Scientist: What surface does this nanobody cover on its target, a bacterial addiction module toxin?

Colleague: A mostly helical face, where acidic and basic side chains lie beside hydrophobic ones. All structures and binding changes here are computed predictions, not observations.

Scientist: The target sequence is: MYQVKFTSAFKKSYKRIKKRGLEMALLDEVIEKLRLGQTLEEKYRDHELKGNFVGFRECHIKPDWLLIYLIEDDILTLTLADTGSHADLFKM

The starting nanobody, numbered sequentially along the chain like the target, is: QVKLEESGGGLVQAGRSLRLSCAASEHTLNRYHMGWFRQAPGKERESVAVILSGSGDTSYADSVKGRFTISRDNAKKTLYLQMNSLKPEDTAVYYCAAYSVLLLGGASWGQGTQVTVSS

What happens with isoleucine in place of the binder's Leu52, in CDR2?

Colleague: Leu52 rests against the target's Glu32 and Lys33. Predicted affinity rises, making this variant the current lead. Isoleucine keeps those contacts and adds Glu29 and Leu36, so branching nearer the backbone probably fits this stretch of helix better.

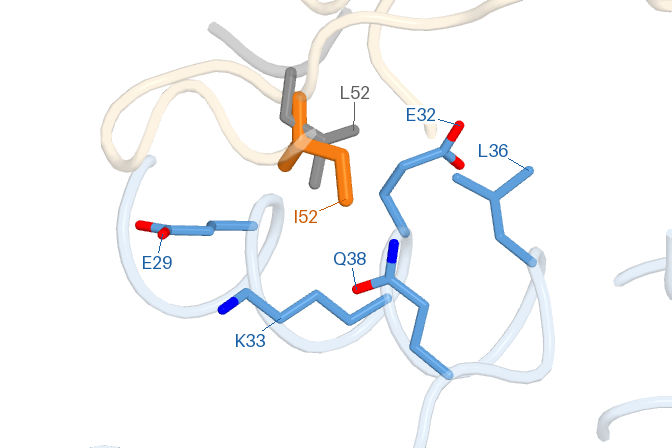
Isoleucine in place of Leu52 near Glu29, Glu32, Lys33 and Leu36, with the old side chain gray, the new one orange and target residues blue. These views use one predicted model apiece and draw its polar contacts as dashes; the text goes by what most predictions agree on, which may be fewer bonds.

Scientist: And methionine in place of that Ile52?

Colleague: Against isoleucine, with its reach from the target's Glu29 to Leu36, predicted affinity falls, so Ile52 stays. Methionine loses Leu36, and the binder's Asp57 sits near the like-charged Glu29. An unbranched chain may fill the space less well.

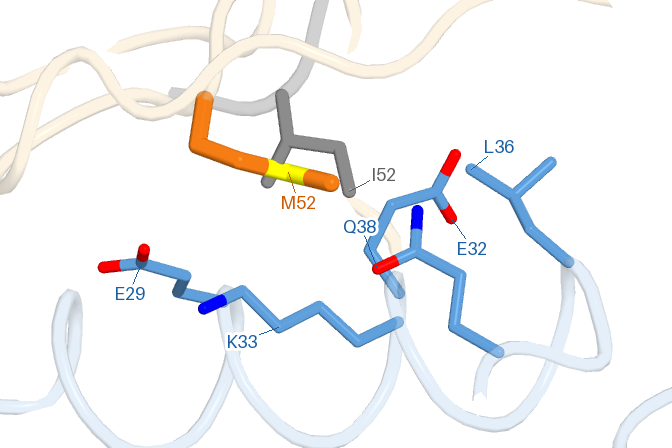
Methionine in place of Ile52, with target Glu29, Glu32, Lys33 and Leu36.

Scientist: What about glutamine in place of Ser59 in CDR2, with proline in place of Leu104 in CDR3?

Colleague: Ser59 touches the target's Leu36, and Leu104 its Phe6. The pair is expected to enhance affinity and joins the current lead. Gln59 keeps its neighbor and adds hydrogen bonds to the Leu36 backbone and Gln38, while Pro104 has no steady contact. The binder's His33 gains a bond to the target's Asp28 backbone, and Leu102 loses its backbone bond to Asp28. Glutamine's reach may help, but the two changes cannot be separated.

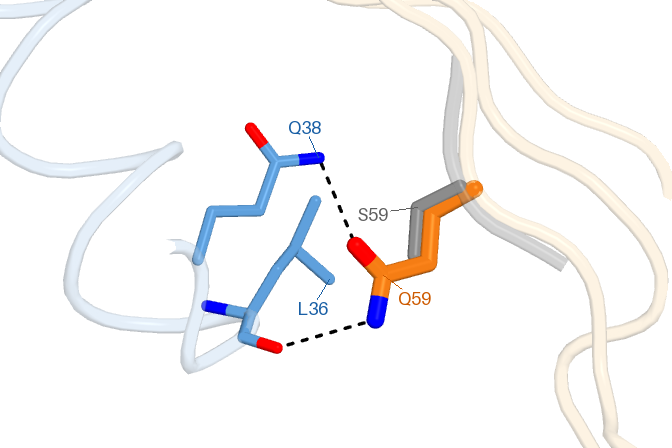
Glutamine in place of Ser59, with target Leu36 and Gln38.

Scientist: Suppose we put isoleucine in place of Gly54 and phenylalanine in place of Tyr99?

Colleague: Gly54 only grazes the target's Glu29, while Tyr99, in CDR3, packs against Glu32 and hydrogen-bonds to it. Predicted affinity falls sharply, and neither is kept. Ile54 gains contacts with the target's Ala25, Leu26 and Glu29, but Phe99 scarcely reaches Glu32. The missing hydroxyl is a plausible cause, though this pair cannot establish that.

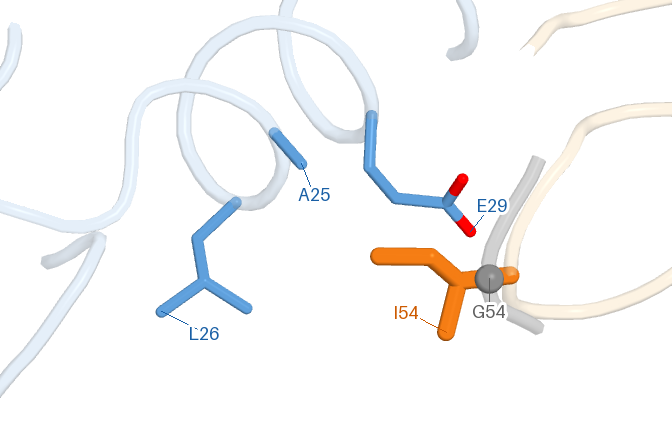
Isoleucine in place of Gly54, with target Ala25, Leu26 and Glu29.

Scientist: How does histidine in place of Leu102 fare?

Colleague: That CDR3 leucine nestles among the target's Phe10, Tyr14, Leu27, Asp28 and Ile31. The change is expected to reduce affinity greatly, and no reliable binding arrangement emerges. A polar ring probably suits this largely hydrophobic patch poorly.

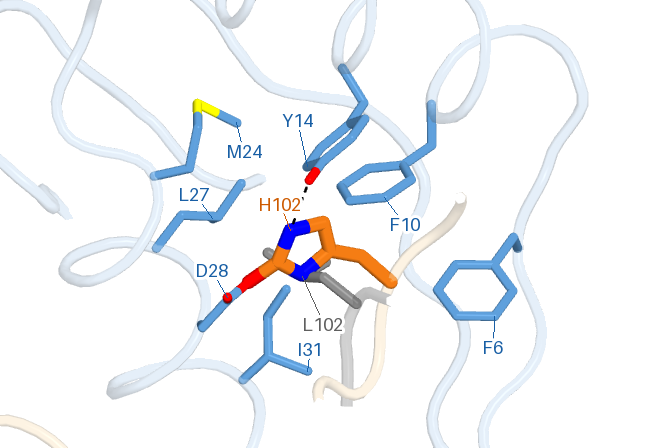
Histidine in place of Leu102, with target Phe10, Tyr14, Leu27, Asp28 and Ile31.

Scientist: And tyrosine in place of Leu102, at the same patch?

Colleague: Predicted affinity again falls steeply, so leucine remains. The complex is too uncertain to read contacts from, but a bulky ring with a hydroxyl may be hard to bury there.

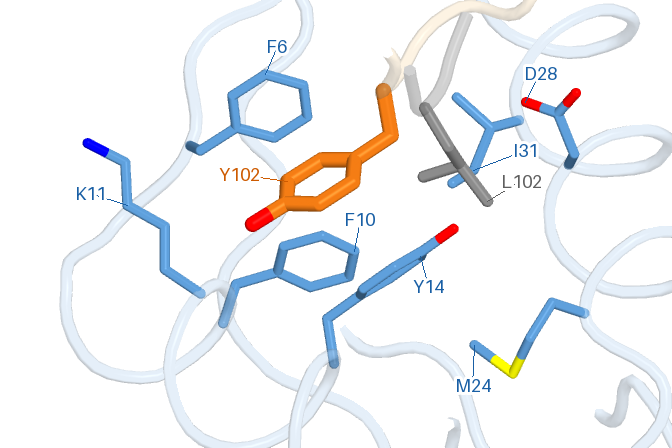
Tyrosine in place of Leu102, with target Phe6, Phe10, Tyr14, Met24 and Ile31.

Scientist: What does tyrosine in place of Thr58 do?

Colleague: Thr58, in CDR2, just brushes the target's Gln38. Predicted affinity falls, and threonine stays. Tyr58 bonds to Gln38 through its backbone, but the binder's His33 and Gln59 lose their bonds to the target's backbone, perhaps a poor trade.

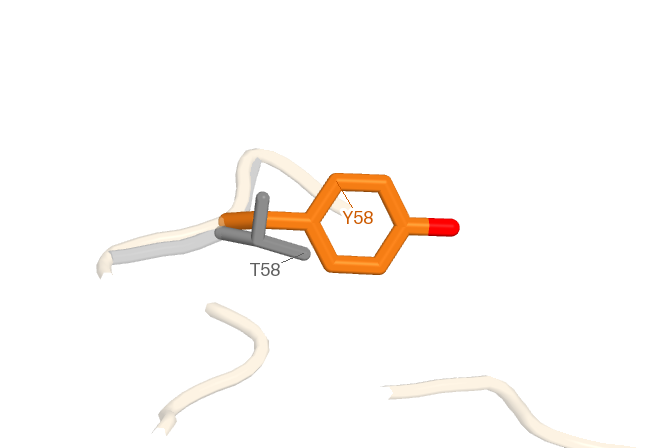
Tyrosine in place of Thr58, with no target residue close enough to draw.

Scientist: Consider arginine in place of Val101 with isoleucine in place of Leu103, both in CDR3.

Colleague: Val101 lies against the target's Val4, Ile31 and Glu32, with its backbone bonded to Asp28. Leu103 hardly meets Tyr14. Together the changes are expected to reduce affinity severely, and both are dropped. The binder's placement becomes uncertain. A long, charged arginine may not fit valine's niche, although Ile103 could contribute.

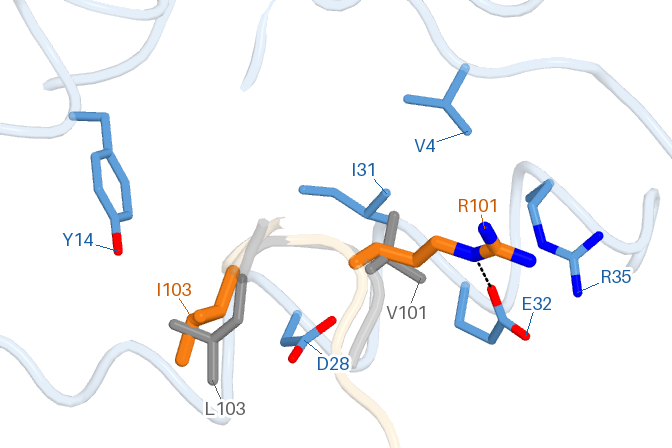
Arginine in place of Val101 and isoleucine in place of Leu103, with target Val4, Tyr14, Asp28, Ile31 and Glu32.

Scientist: What about arginine in place of Ser53?

Colleague: This CDR2 serine makes only glancing contact with the target's Glu29. Predicted affinity rises, and Arg53 enters the current lead. It lies along Ala25, Asp28 and Glu29 and forms a salt bridge with Asp28, so a positive charge seems to suit this acidic stretch. Elsewhere, the binder's Leu103 gains contacts with Phe6 and Lys11, and Leu102 trades Phe10 for Met24. Val101 loses Val4, and Gln59 its bond to the Leu36 backbone.

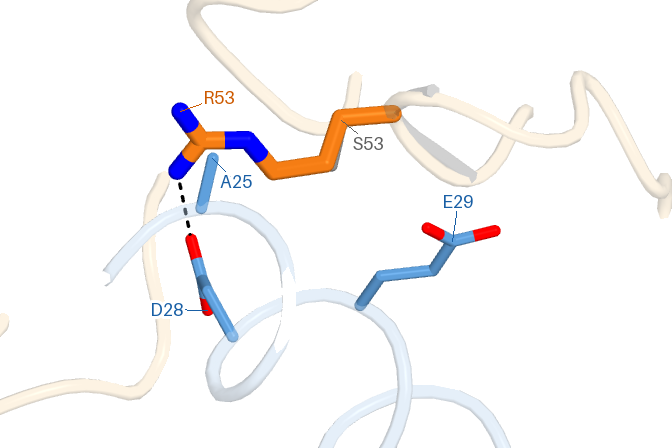
Arginine in place of Ser53, with target Ala25, Asp28 and Glu29.

Scientist: And glycine in place of Asp57, with isoleucine in place of Leu102?

Colleague: Asp57, in CDR2, forms a salt bridge with the target's Lys33 but sits near the like-charged Glu41. Leu102 now touches Tyr14, Met24, Leu27 and Asp28. Predicted affinity is essentially unchanged, so the current lead stands. Gly57 has no lasting contact, while Ile102 keeps leucine's neighbors and adds a backbone bond to Asp28. Both changes may be harmless, or they may offset each other.

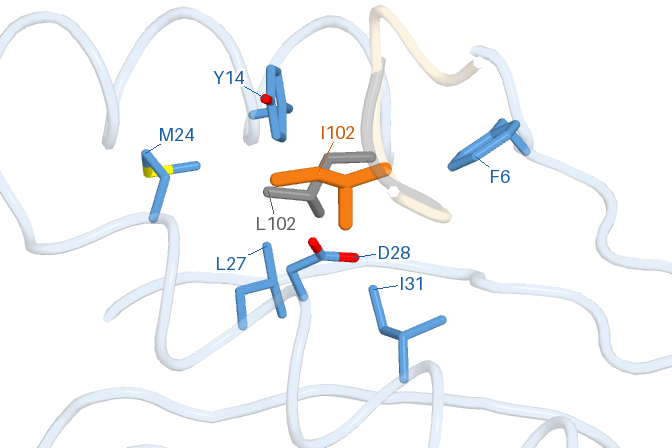
Isoleucine in place of Leu102, with target Tyr14, Met24, Leu27 and Asp28.

Scientist: Does histidine in place of Asn30, in CDR1, matter?

Colleague: Asn30 has no steady contact with the target. Predicted affinity holds about level, and asparagine is retained. Histidine makes no contact either, which probably explains the result, though the binder's Leu103 slips off the target's Lys11.

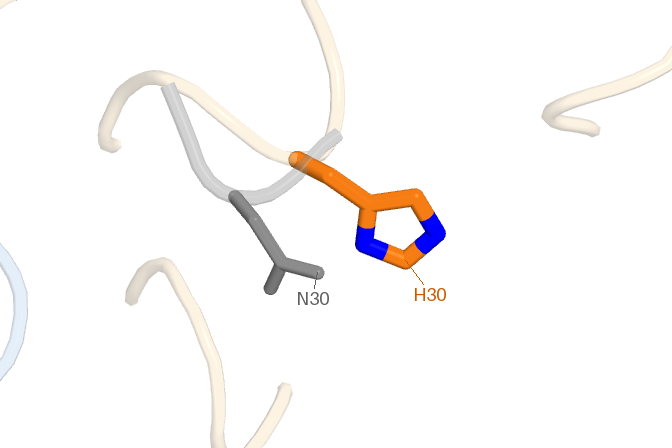
Histidine in place of Asn30, with no target residue close enough to draw.

Scientist: What follows from glycine in place of Val101?

Colleague: Valine now packs against the target's Ile31 and Glu32, its backbone still bonded to Asp28. Predicted affinity falls a long way, leaving no trustworthy pose, so valine stays. Glycine probably leaves a gap and loosens the loop.

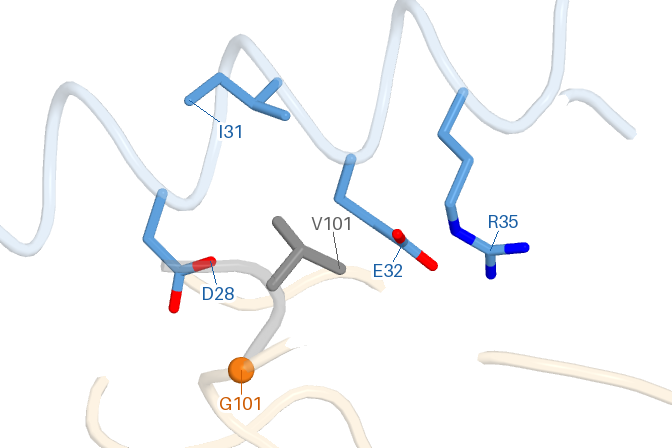
Glycine in place of Val101, laid onto the earlier design's pose, with target Asp28, Ile31, Glu32 and Arg35.

Scientist: How about isoleucine in place of Asp57 and asparagine in place of Leu103?

Colleague: Asp57 pairs with the target's Lys33. Leu103 touches Phe6, Lys11 and Tyr14, with a hydrogen bond to Tyr14 involving backbone. This variant is expected to reduce affinity and is set aside. Ile57 only skims Lys33 and Gln38, and Asn103 has no stable contact. Since Asp57 could go in an earlier pair without net cost, I suspect the lost leucine packing, but neither change is isolated.

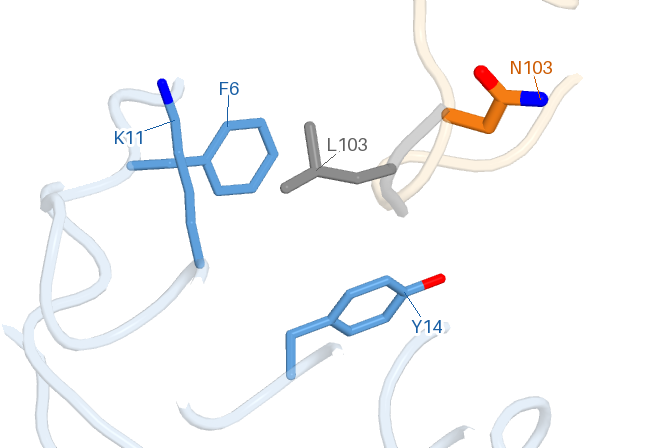
Asparagine in place of Leu103, with target Phe6, Lys11 and Tyr14.

Scientist: Take leucine in place of Ile52 with arginine in place of Ser100.

Colleague: Ile52 spans the target's Glu29, Glu32, Lys33 and Leu36, while Ser100, in CDR3, hydrogen-bonds to Asp28. Predicted affinity falls heavily, and neither carries forward. Leucine gives up Glu29 and Leu36. Arg100 touches Asp28 without bonding, and the binder's His33 and Arg53 lose some contact with Asp28. Leucine was already the less favored choice, and arginine may add crowding.

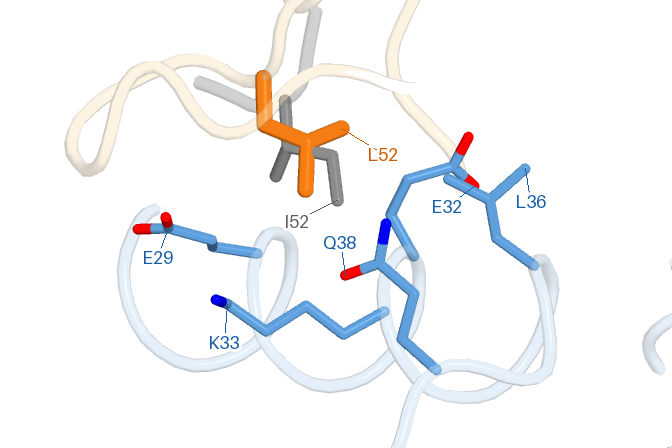
Leucine in place of Ile52, with target Glu29, Glu32, Lys33 and Leu36.

Scientist: And phenylalanine in place of Leu102?

Colleague: Leucine sits against the target's Tyr14, Met24, Leu27 and Asp28. The change is expected to reduce affinity, so it is not adopted. The ring reaches Phe10 and Ile31 but leaves Met24, and the binder's Leu103 loses Phe6 and Lys11. The patch seems to tolerate a nonpolar ring better than a polar one, yet its bulk may displace the neighboring leucine.

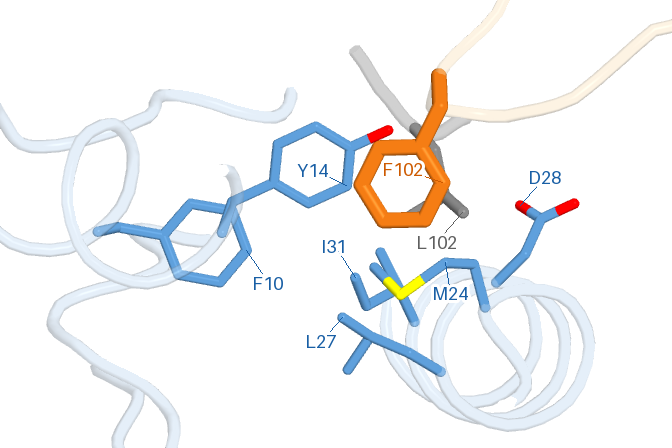
Phenylalanine in place of Leu102, with target Phe10, Tyr14, Met24, Leu27, Asp28 and Ile31.

Scientist: What about phenylalanine in place of Tyr99 on its own?

Colleague: Tyr99 both packs against and hydrogen-bonds to the target's Glu32. Predicted affinity falls sharply, and tyrosine stays. Phenylalanine still touches Glu32 but cannot make the bond, and the binder's Val101 loses its hold on Asp28 and Glu32. The hydroxyl probably helps position CDR3. Its loss could account for the earlier result with Ile54, whose own effect remains unknown.

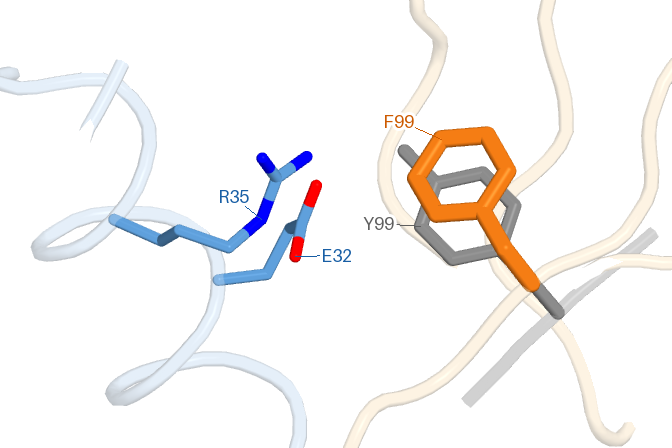
Phenylalanine in place of Tyr99, with target Glu32 and Arg35.

Scientist: Which design is best overall?

Colleague: The one carrying Ile52, Arg53, Gln59 and Pro104. Its interface is confidently modelled, and its predicted affinity rises far above the starting design's.

Its sequence is: QVKLEESGGGLVQAGRSLRLSCAASEHTLNRYHMGWFRQAPGKERESVAVIIRGSGDTQYADSVKGRFTISRDNAKKTLYLQMNSLKPEDTAVYYCAAYSVLLPGGASWGQGTQVTVSS

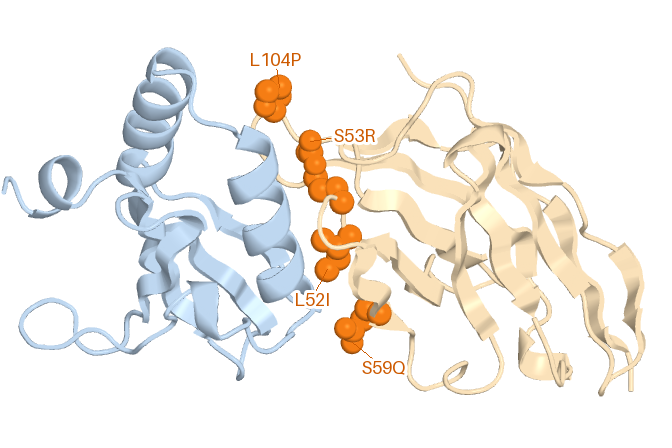
The final complex, with the target pale blue, the binder pale orange and side chains that differ from the start as orange spheres.

Scientist: So what does this target want from a binder?

Colleague: The predictions favor polar partners for its acidic helix: the binder's His33, Arg53 and Ser100 at Asp28, Ser55 at Glu29, and Tyr99's hydroxyl at Glu32. They also favor branched aliphatic side chains: Ile52 reaching the target's Leu36, Val101 against Ile31, and leucines at 102 and 103 around Tyr14, with isoleucine a possible alternative at 102. Gln59 and Pro104 are supported only as a pair.

They argue against rings at binder position 102, especially polar ones, and against glycine at 101, phenylalanine at 99, tyrosine at 58, and methionine or leucine at 52. Arginine at 100 or 101 and asparagine at 103 are also suspect, though each appears only alongside another change.